# Changing a nanobody against a Phenylobacterium thermonuclease family protein

The target is a thermonuclease family protein from Phenylobacterium sp.: MPSYLGKGKTFSGPVTYVGDADSLCVAVGGRAPENLVEVRVADFYGPEINAPGGRDGKATLERIVKDRHVVCTAGRRSYDRVVATCRLGGVTIGDLMRGAGVEEGGNGR

The starting nanobody, numbered sequentially along its chain: QVQLVESGGGLVQAGGSLRLSCAASGSNLRNEIVGWYRQAPGKQRELVAAIFSNGKTPYADSVKGRFTLSRDNAKNTVYLQMNSLKPEDTAVYYCNVFSKNDYWGQGTQVTVSS

The two are predicted to dock like this:
Amino acid sequence: MPSYLGKGKTFSGPVTYVGDADSLCVAVGGRAPENLVEVRVADFYGPEINAPGGRDGKATLERIVKDRHVVCTAGRRSYDRVVATCRLGGVTIGDLMRGAGVEEGGNGR
Amino acid sequence: QVQLVESGGGLVQAGGSLRLSCAASGSNLRNEIVGWYRQAPGKQRELVAAIFSNGKTPYADSVKGRFTLSRDNAKNTVYLQMNSLKPEDTAVYYCNVFSKNDYWGQGTQVTVSS
Repeated sequence: MPSYLGKGKTFSGPVTYVGDADSLCVAVGGRAPENLVEVRVADFYGPEINAPGGRDGKATLERIVKDRHVVCTAGRRSYDRVVATCRLGGVTIGDLMRGAGVEEGGNGR
Repeated sequence: QVQLVESGGGLVQAGGSLRLSCAASGSNLRNEIVGWYRQAPGKQRELVAAIFSNGKTPYADSVKGRFTLSRDNAKNTVYLQMNSLKPEDTAVYYCNVFSKNDYWGQGTQVTVSS
């Protein structure tokens, strides 16, 4: 993960992997694996992969963003992840996931 | 492979309205997530609205309250009603389905004069 991705920095690239309903990996410029940014989506609190709705939430996020170009604004880091607000064009991933009907918990509402 | 054709663009004065259509072949849009995108000269294509199979329609902040998506399943067509148009809405407008890869049609030009 690039060391320059501090709070407020923007990064963009294709989504190469979706971990669960609010976790994804963005490939920024450069060479893998150093160009991979693990993202926790800041504006959506999805069900855990092993909880009810978790697999459906993961599949929904994959359908919306996998292999598509997103633009993200970095917030805080959490271990090896960046908490970020990511957009497909003018629409946040959180709004897309809520539009798809994926239920969420309290954060980011 | 879904084939989508955009239509309904044109020249309109600021404050005016247009309705864009997105007609599909090769797949039933009923089960697809359909996005409307726009691309102004020298800018990247941006998603402005999406319609989900359950009927929910998230919008970009820049178009909320002015644009309305709808779907006519009998015609396999998605519509974008654009009201209160502004010069900054000038762009080529495209529709595309989520989770299908990047075949983009010609689009439909919307030009909003001041």

Every structure and binding effect described here is computed, and none is measured.

## Round 1: I33R, Y59P, K100S

Making I33R, Y59P and K100S together ranks far worse than the start, and the nanobody can no longer be placed reliably on the target. Its I33, in CDR1, originally rests against target R63, so an arginine here may bring like charges together. Binder Y59 only grazes target V91 and K100 has no stable partner, but either change could share the blame.

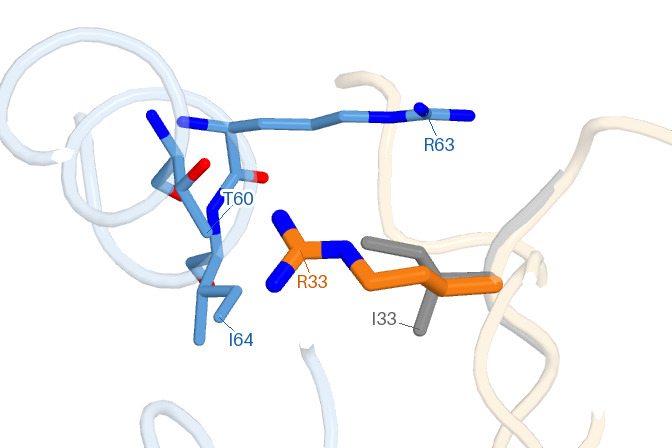
I33R, overlaid on the earlier pose near target T60, R63 and I64, with the old side chain gray, the new one orange and target residues blue. The close-ups each come from a single predicted structure, whose polar contacts are dashed; only those that persist from model to model count as bonds in the text.

## Round 2: N31W, F52V, S99W

N31W, F52V and S99W are predicted to be very harmful, leaving the binding mode uncertain. In the start, F52 of CDR2 lies across target I64, L96, G99 and A100, a nonpolar patch that valine may be too short to cover. The tryptophans also add bulk near target R63, which the binder's N31 hydrogen-bonds through backbone and S99 brushes.

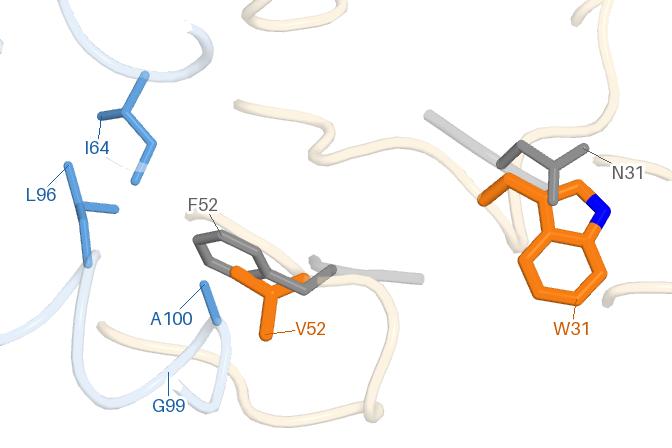
F52V and N31W, shown with target I64, L96, G99 and A100.

## Round 3: N54G, P58A

The CDR2 pair N54G and P58A ranks better and becomes the current lead. Alanine keeps proline's contacts with target D95 and L96, while glycine gives up a faint touch on target G99, A100 and G101. Elsewhere, binder Y37 loses its hydrogen bond to target R68, and binder L47 leaves target L96. These contacts don't explain the gain, though removing proline's ring might let the backbone settle more comfortably.

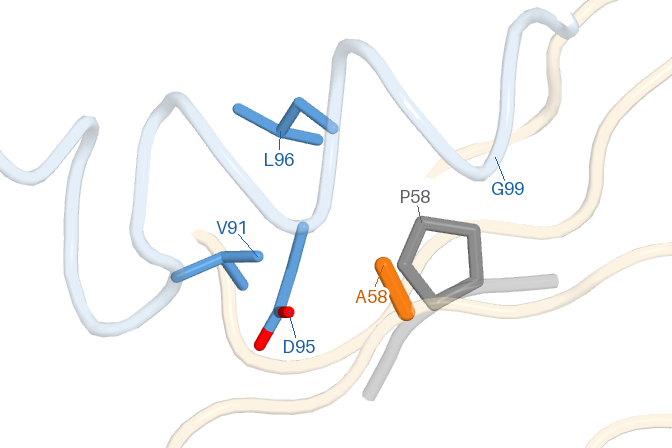
P58A beside target V91, D95, L96 and G99.

## Round 4: N101E

N101E, in CDR3, is predicted to be harmless but no help, so it is not kept. The asparagine has no lasting contact, whereas glutamate forms a salt bridge with target R68. Meanwhile, the backbone hydrogen bond between binder F98 and that arginine disappears, so one interaction may simply be traded for another.

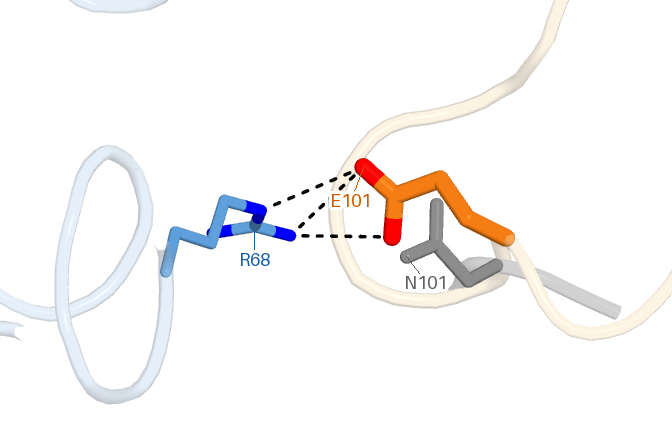
N101E with target R68.

## Round 5: F52S, A58M

With F52S and A58M, the design is predicted to bind far worse, and no dependable complex emerges. Serine removes the ring covering target L96, G99 and A100, and methionine puts a long side chain where alanine meets target D95 and L96. A gap, a clash or both could be responsible.

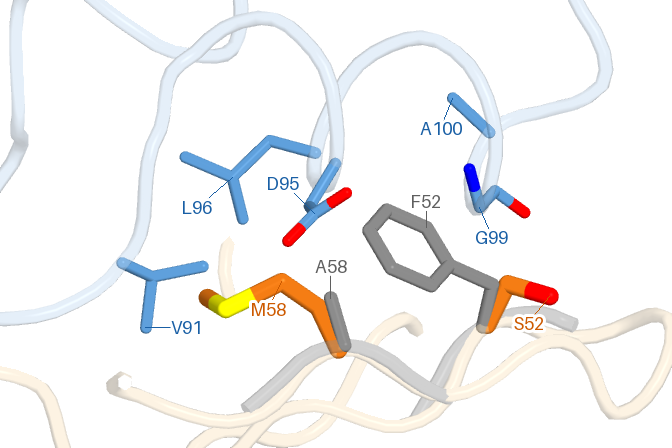
F52S and A58M, overlaid on the earlier pose with target V91, D95, L96, G99 and A100.

## Round 6: S53A, G54N

S53A and G54N rank about level with the current lead, which stays. Binder position 53 has no regular contact either way. The restored N54 again skims target G99, A100 and G101, and binder E32 gains a salt bridge with target R63. Since the asparagine returns at no apparent cost, P58A looks the likelier source of round 3's gain, although S53A clouds the comparison.

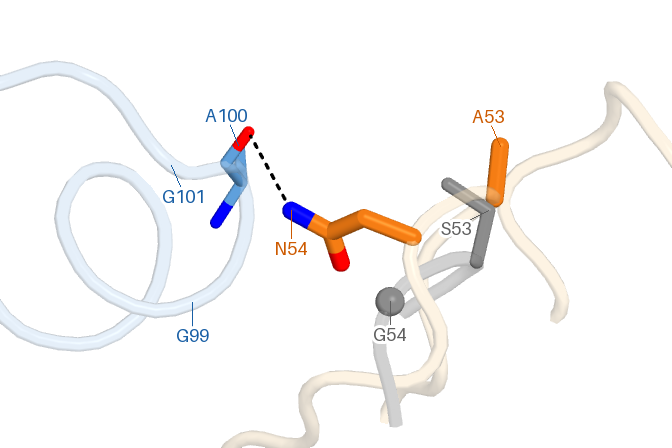
G54N and S53A near target G99, A100 and G101.

## Round 7: F52W, K56S, F98L

The combination of F52W, K56S and F98L is computed to be strongly unfavorable. The binder's W52 reaches the same target residues as phenylalanine, and S56 adds a hydrogen bond to the backbone of target G99. The visible loss is in CDR3, where L98 keeps the backbone hydrogen bond to target R68 but lacks the ring's contacts with target I64 and L88. That is a plausible cause, though it is not tested alone.

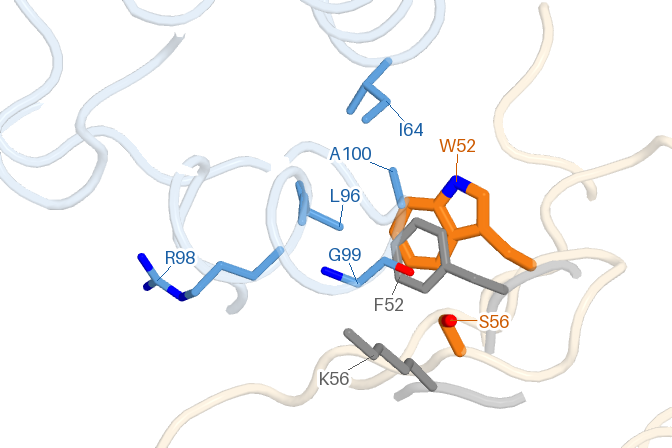
F52W and K56S with target I64, L96, R98, G99 and A100.

## Round 8: F98Y

On its own, F98Y ranks far worse. The tyrosine lies against target I64 and R68 but leaves L88, and the backbone hydrogen bond shifts from target R68 to R63. Binder A58 also loses target L96.

Gains elsewhere do not compensate: binder E32 pairs with target R63, Y37 bonds to target R68, and L47 reaches target L96. The only chemical addition is a hydroxyl, which suggests that this greasy spot accommodates a polar tip poorly.

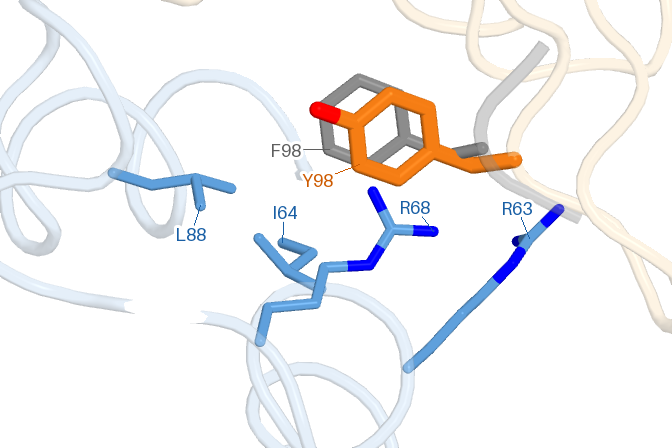
F98Y among target R63, I64, R68 and L88.

## Round 9: F52V, K56N, F98L

F52V, K56N and F98L together are predicted to be very harmful, and the model finds no convincing placement. Both phenylalanines shrink at once, probably uncovering target L96, G99 and A100 on one side and I64 and L88 on the other. Any effect of K56N, beside target G99, is hidden in that collapse.

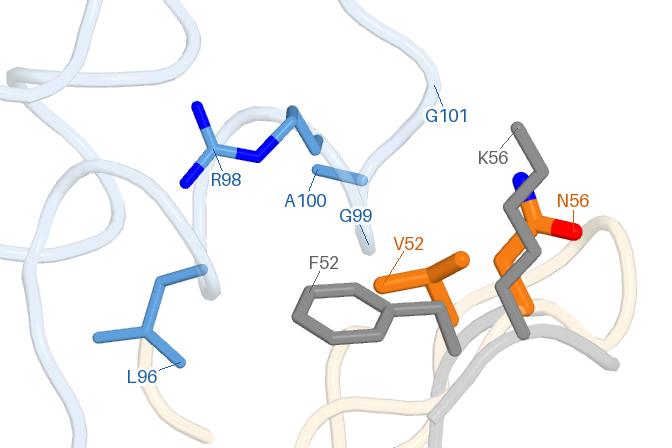
F52V and K56N with target L96, R98, G99, A100 and G101.

## Round 10: F52Y, A58G, F98L

Predicted binding is far worse for F52Y, A58G and F98L, with the docking left unresolved. Tyrosine adds a hydroxyl near target L96, G99 and A100, glycine removes the methyl that meets target D95 and L96, and leucine replaces the ring against target I64 and L88. With all these nonpolar contacts disturbed, no single change can be blamed.

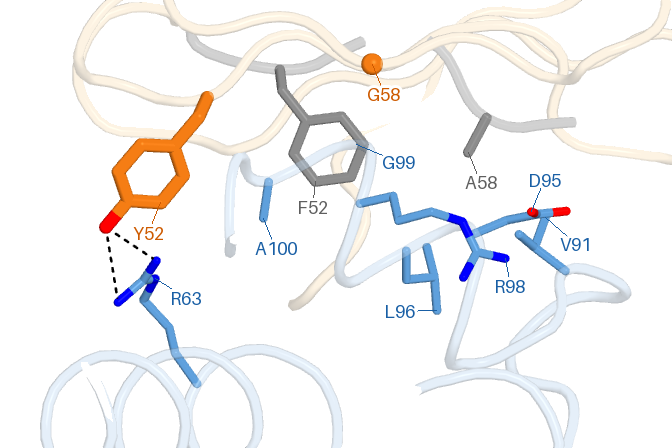
F52Y and A58G near target R63, V91, D95, L96, G99 and A100.

## Round 11: F52R

The single change F52R is computed to be strongly unfavorable. The nanobody adopts a different pose, in which arginine hydrogen-bonds to the backbone of target A100 and lies along A100 and G101. Phenylalanine's contacts with target L96 and G99 are gone. A flexible, charged side chain appears to be a poor substitute for a flat ring on this helix surface.

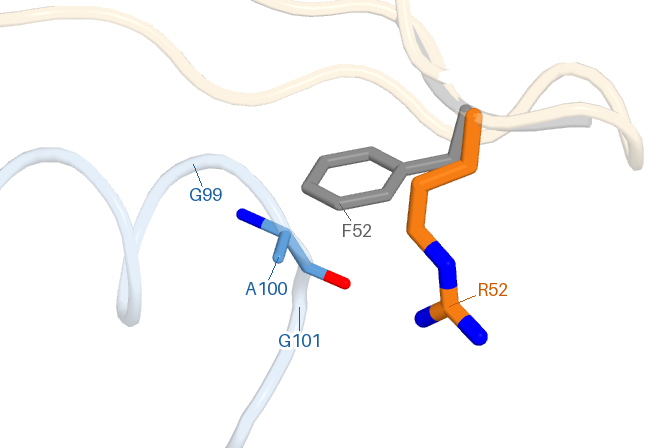
F52R with target G99, A100 and G101, the old binder overlaid on the new pose.

## Round 12: F52T, Y59F

F52T with Y59F ranks far worse, and the predicted complex becomes unreliable. Binder Y59 makes only glancing contact with target V91 and D95, so losing its hydroxyl seems the milder change. The stronger suspect is threonine, short and partly polar, replacing the ring over target L96, G99 and A100.

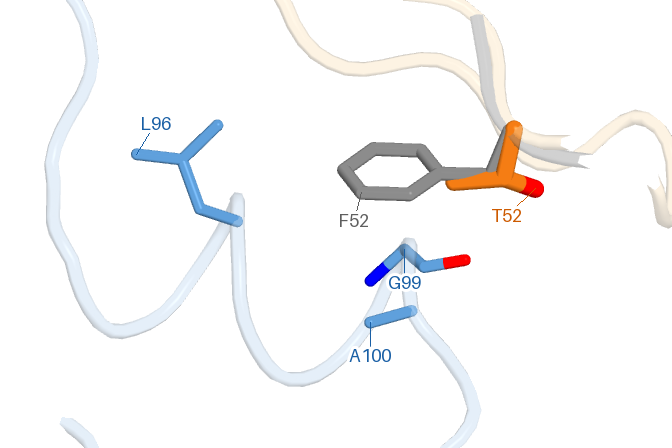
F52T, overlaid on the earlier pose with target L96, G99 and A100.

## Round 13: N31D, G54N, K56N

N31D, G54N and K56N are predicted to be helpful, and all three carry forward into the current lead. The binder's N54 and N56 each hydrogen-bond to the backbone of target G99, which G54 does not reliably reach and K56 merely leans against. Asparagine's amide suits the exposed backbone of a glycine, and N56 keeps the close contact too.

In CDR1, D31 lightly touches target R63, a fitting partner for its negative charge, where N31 had no consistent contact in the previous lead. The credit belongs to the set, especially as N54 brings no gain in round 6.

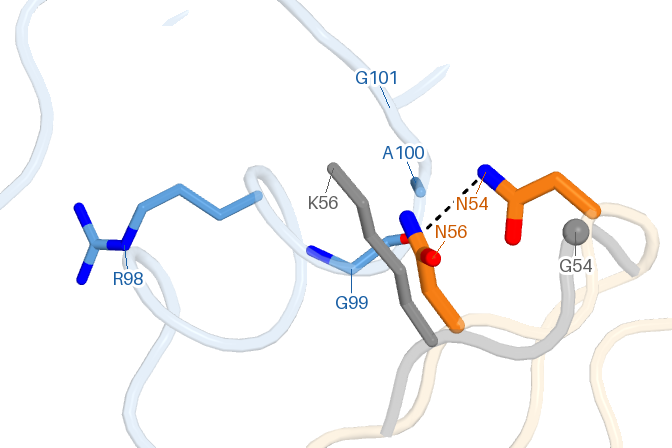
K56N and G54N beside target R98, G99, A100 and G101.

## Round 14: T57A

T57A ranks better, and the current lead takes it on. Neither threonine nor alanine holds a contact with the target, so the interface offers no direct explanation. The position sits between binder N56 and A58 in CDR2, and a smaller side chain might help those neighbors seat themselves.

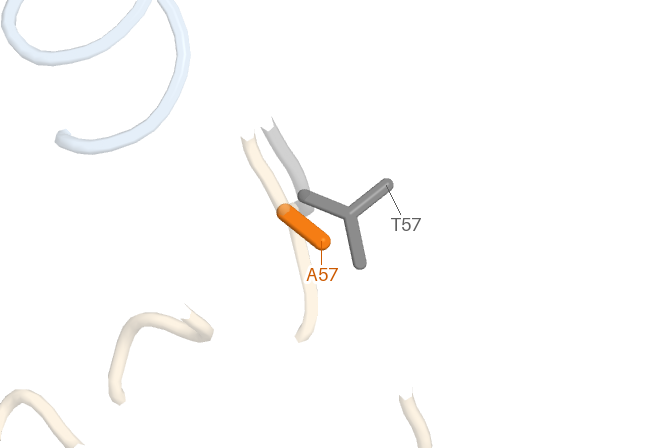
T57A, with no target residue close enough to draw.

## Round 15: F52Y, V97Y, F98Y

Three tyrosines, from F52Y, V97Y and F98Y, are predicted to bind far worse. The binder's Y52 keeps its contacts and hydrogen-bonds to the backbone of target L96. Y98 bonds to the backbone of target I64 but, as in round 8, loses L88, while Y97 lacks valine's slight touch on target R68.

Binder I33 also leaves target R63, and N54 loses its bond to target G99. The new hydrogen bonds apparently cannot pay for the disturbed fit.

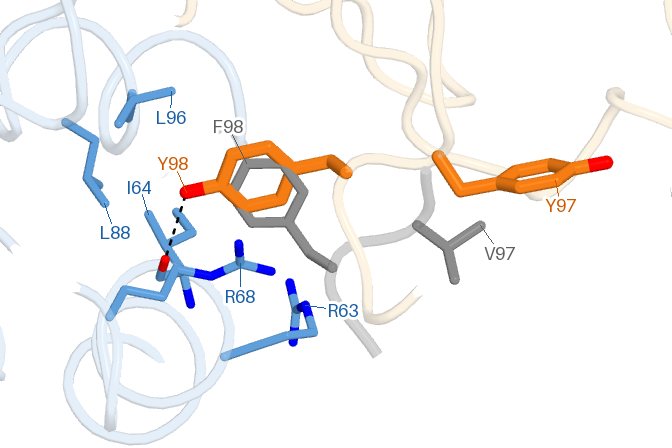
F98Y and V97Y with target R63, I64, R68, L88 and L96.

## Round 16: I33L, F98V, K100R

The result for I33L, F98V and K100R is a far worse ranking. The binder's V98 retains the backbone hydrogen bond to target R68 but loses the ring's snug fit against I64, R68 and L88. L33 leaves target R63 and only brushes I64. A light touch from binder R100 and a backbone hydrogen bond from binder S99, both to target R68, seem a poor exchange for that lost packing.

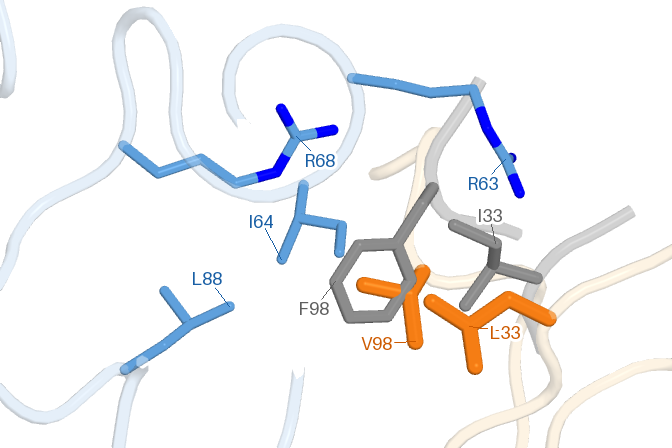
F98V and I33L near target R63, I64, R68 and L88.

## Round 17: F52L, S53A, N101P

F52L, S53A and N101P are computed to be unfavorable. The binder's L52 still covers target G99 and A100 but no longer reaches L96. A53 stays clear of the target, as serine does, and P101 just grazes target R68. The missing L96 contact could explain the drop, though proline may also strain CDR3.

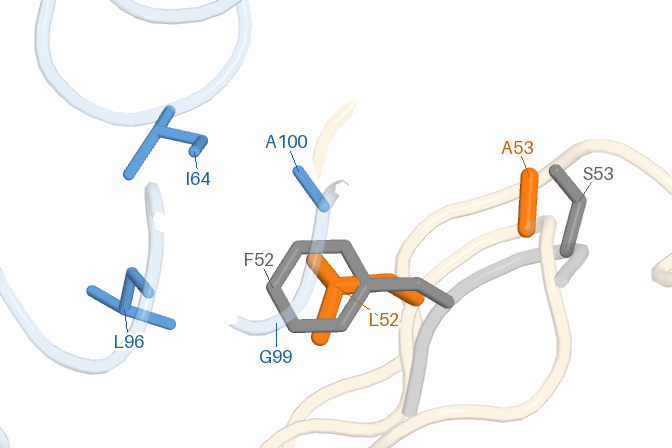
F52L and S53A with target I64, L96, G99 and A100.

## Round 18: D31E, F52L, K100Y

Combining D31E, F52L and K100Y is predicted to be very harmful. Binder E31 keeps the backbone hydrogen bond to target R63 that D31 makes in the current lead, and position 100 remains without a steady partner. L52 again misses target L96, but the contacts don't show why this drop is larger than round 17's.

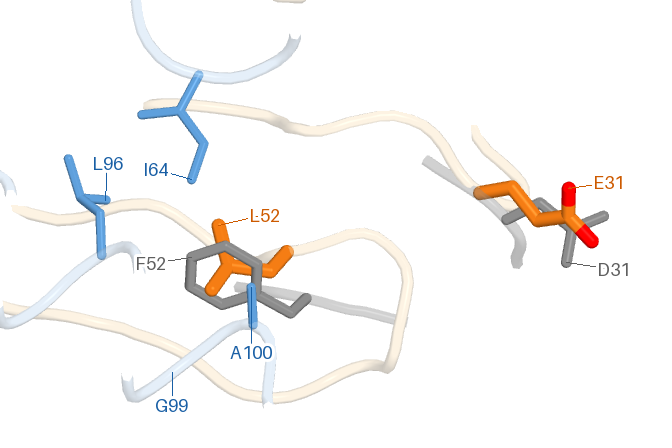
F52L and D31E, shown with target I64, L96, G99 and A100.

## Round 19: F98W

F98W ranks worse, though less severely than the other variants at this position. Tryptophan preserves the contacts with target I64, R68 and L88, but the backbone hydrogen bond to R68 is lost. The larger ring may cover the patch only by nudging CDR3 out of place.

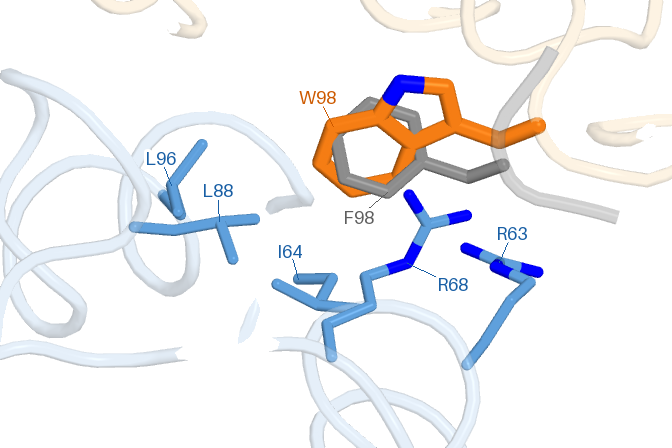
F98W among target R63, I64, R68, L88 and L96.

## What this target wants from a binder

The best design overall comes from round 14 and ranks far better than the start, with a confidently predicted interface. It carries N31D, K56N, T57A and P58A, with position 54 back at its original asparagine.

Its sequence is: QVQLVESGGGLVQAGGSLRLSCAASGSNLRDEIVGWYRQAPGKQRELVAAIFSNGNAAYADSVKGRFTLSRDNAKNTVYLQMNSLKPEDTAVYYCNVFSKNDYWGQGTQVTVSS

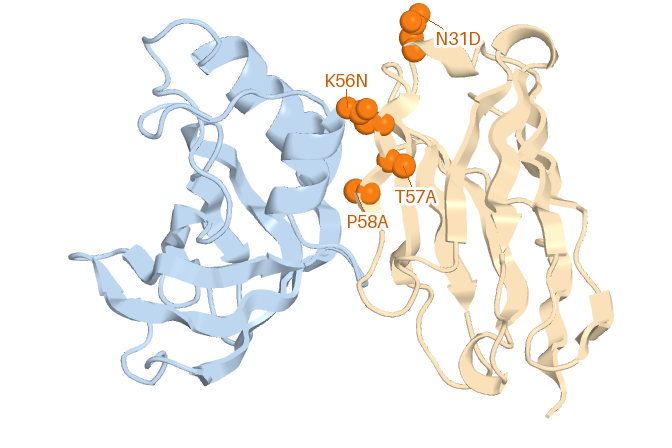
The whole final complex, with the target pale blue, the binder pale orange and side chains that differ from the start as orange spheres.

Above all, the predictions favor two phenylalanines on the binder. F52 covers target L96, G99 and A100, while F98 fits against target I64, R68 and L88 and makes a backbone hydrogen bond to R68. Every variant replacing either one ranks worse, although only F52R, F98Y and F98W are tested alone.

Around these rings, the favored CDR2 has asparagines at 54 and 56 bonding to the backbone of target G99, an alanine at 57, and another at 58 against target D95 and L96. In CDR1, D31 and a nonpolar I33 meet target R63.

The framework contributes too, though these positions are never varied. Binder L47 contacts target L88 and V91 and pairs its backbone with target G90, against which binder A60 also rests. Binder D61 and K64 form salt bridges with target R87 and D95, respectively.

The predictions argue against shrinking, enlarging or adding polarity to either phenylalanine, and against giving up close nonpolar contact for an extra hydrogen bond or salt bridge. They favor small adjustments nearby that leave both rings seated.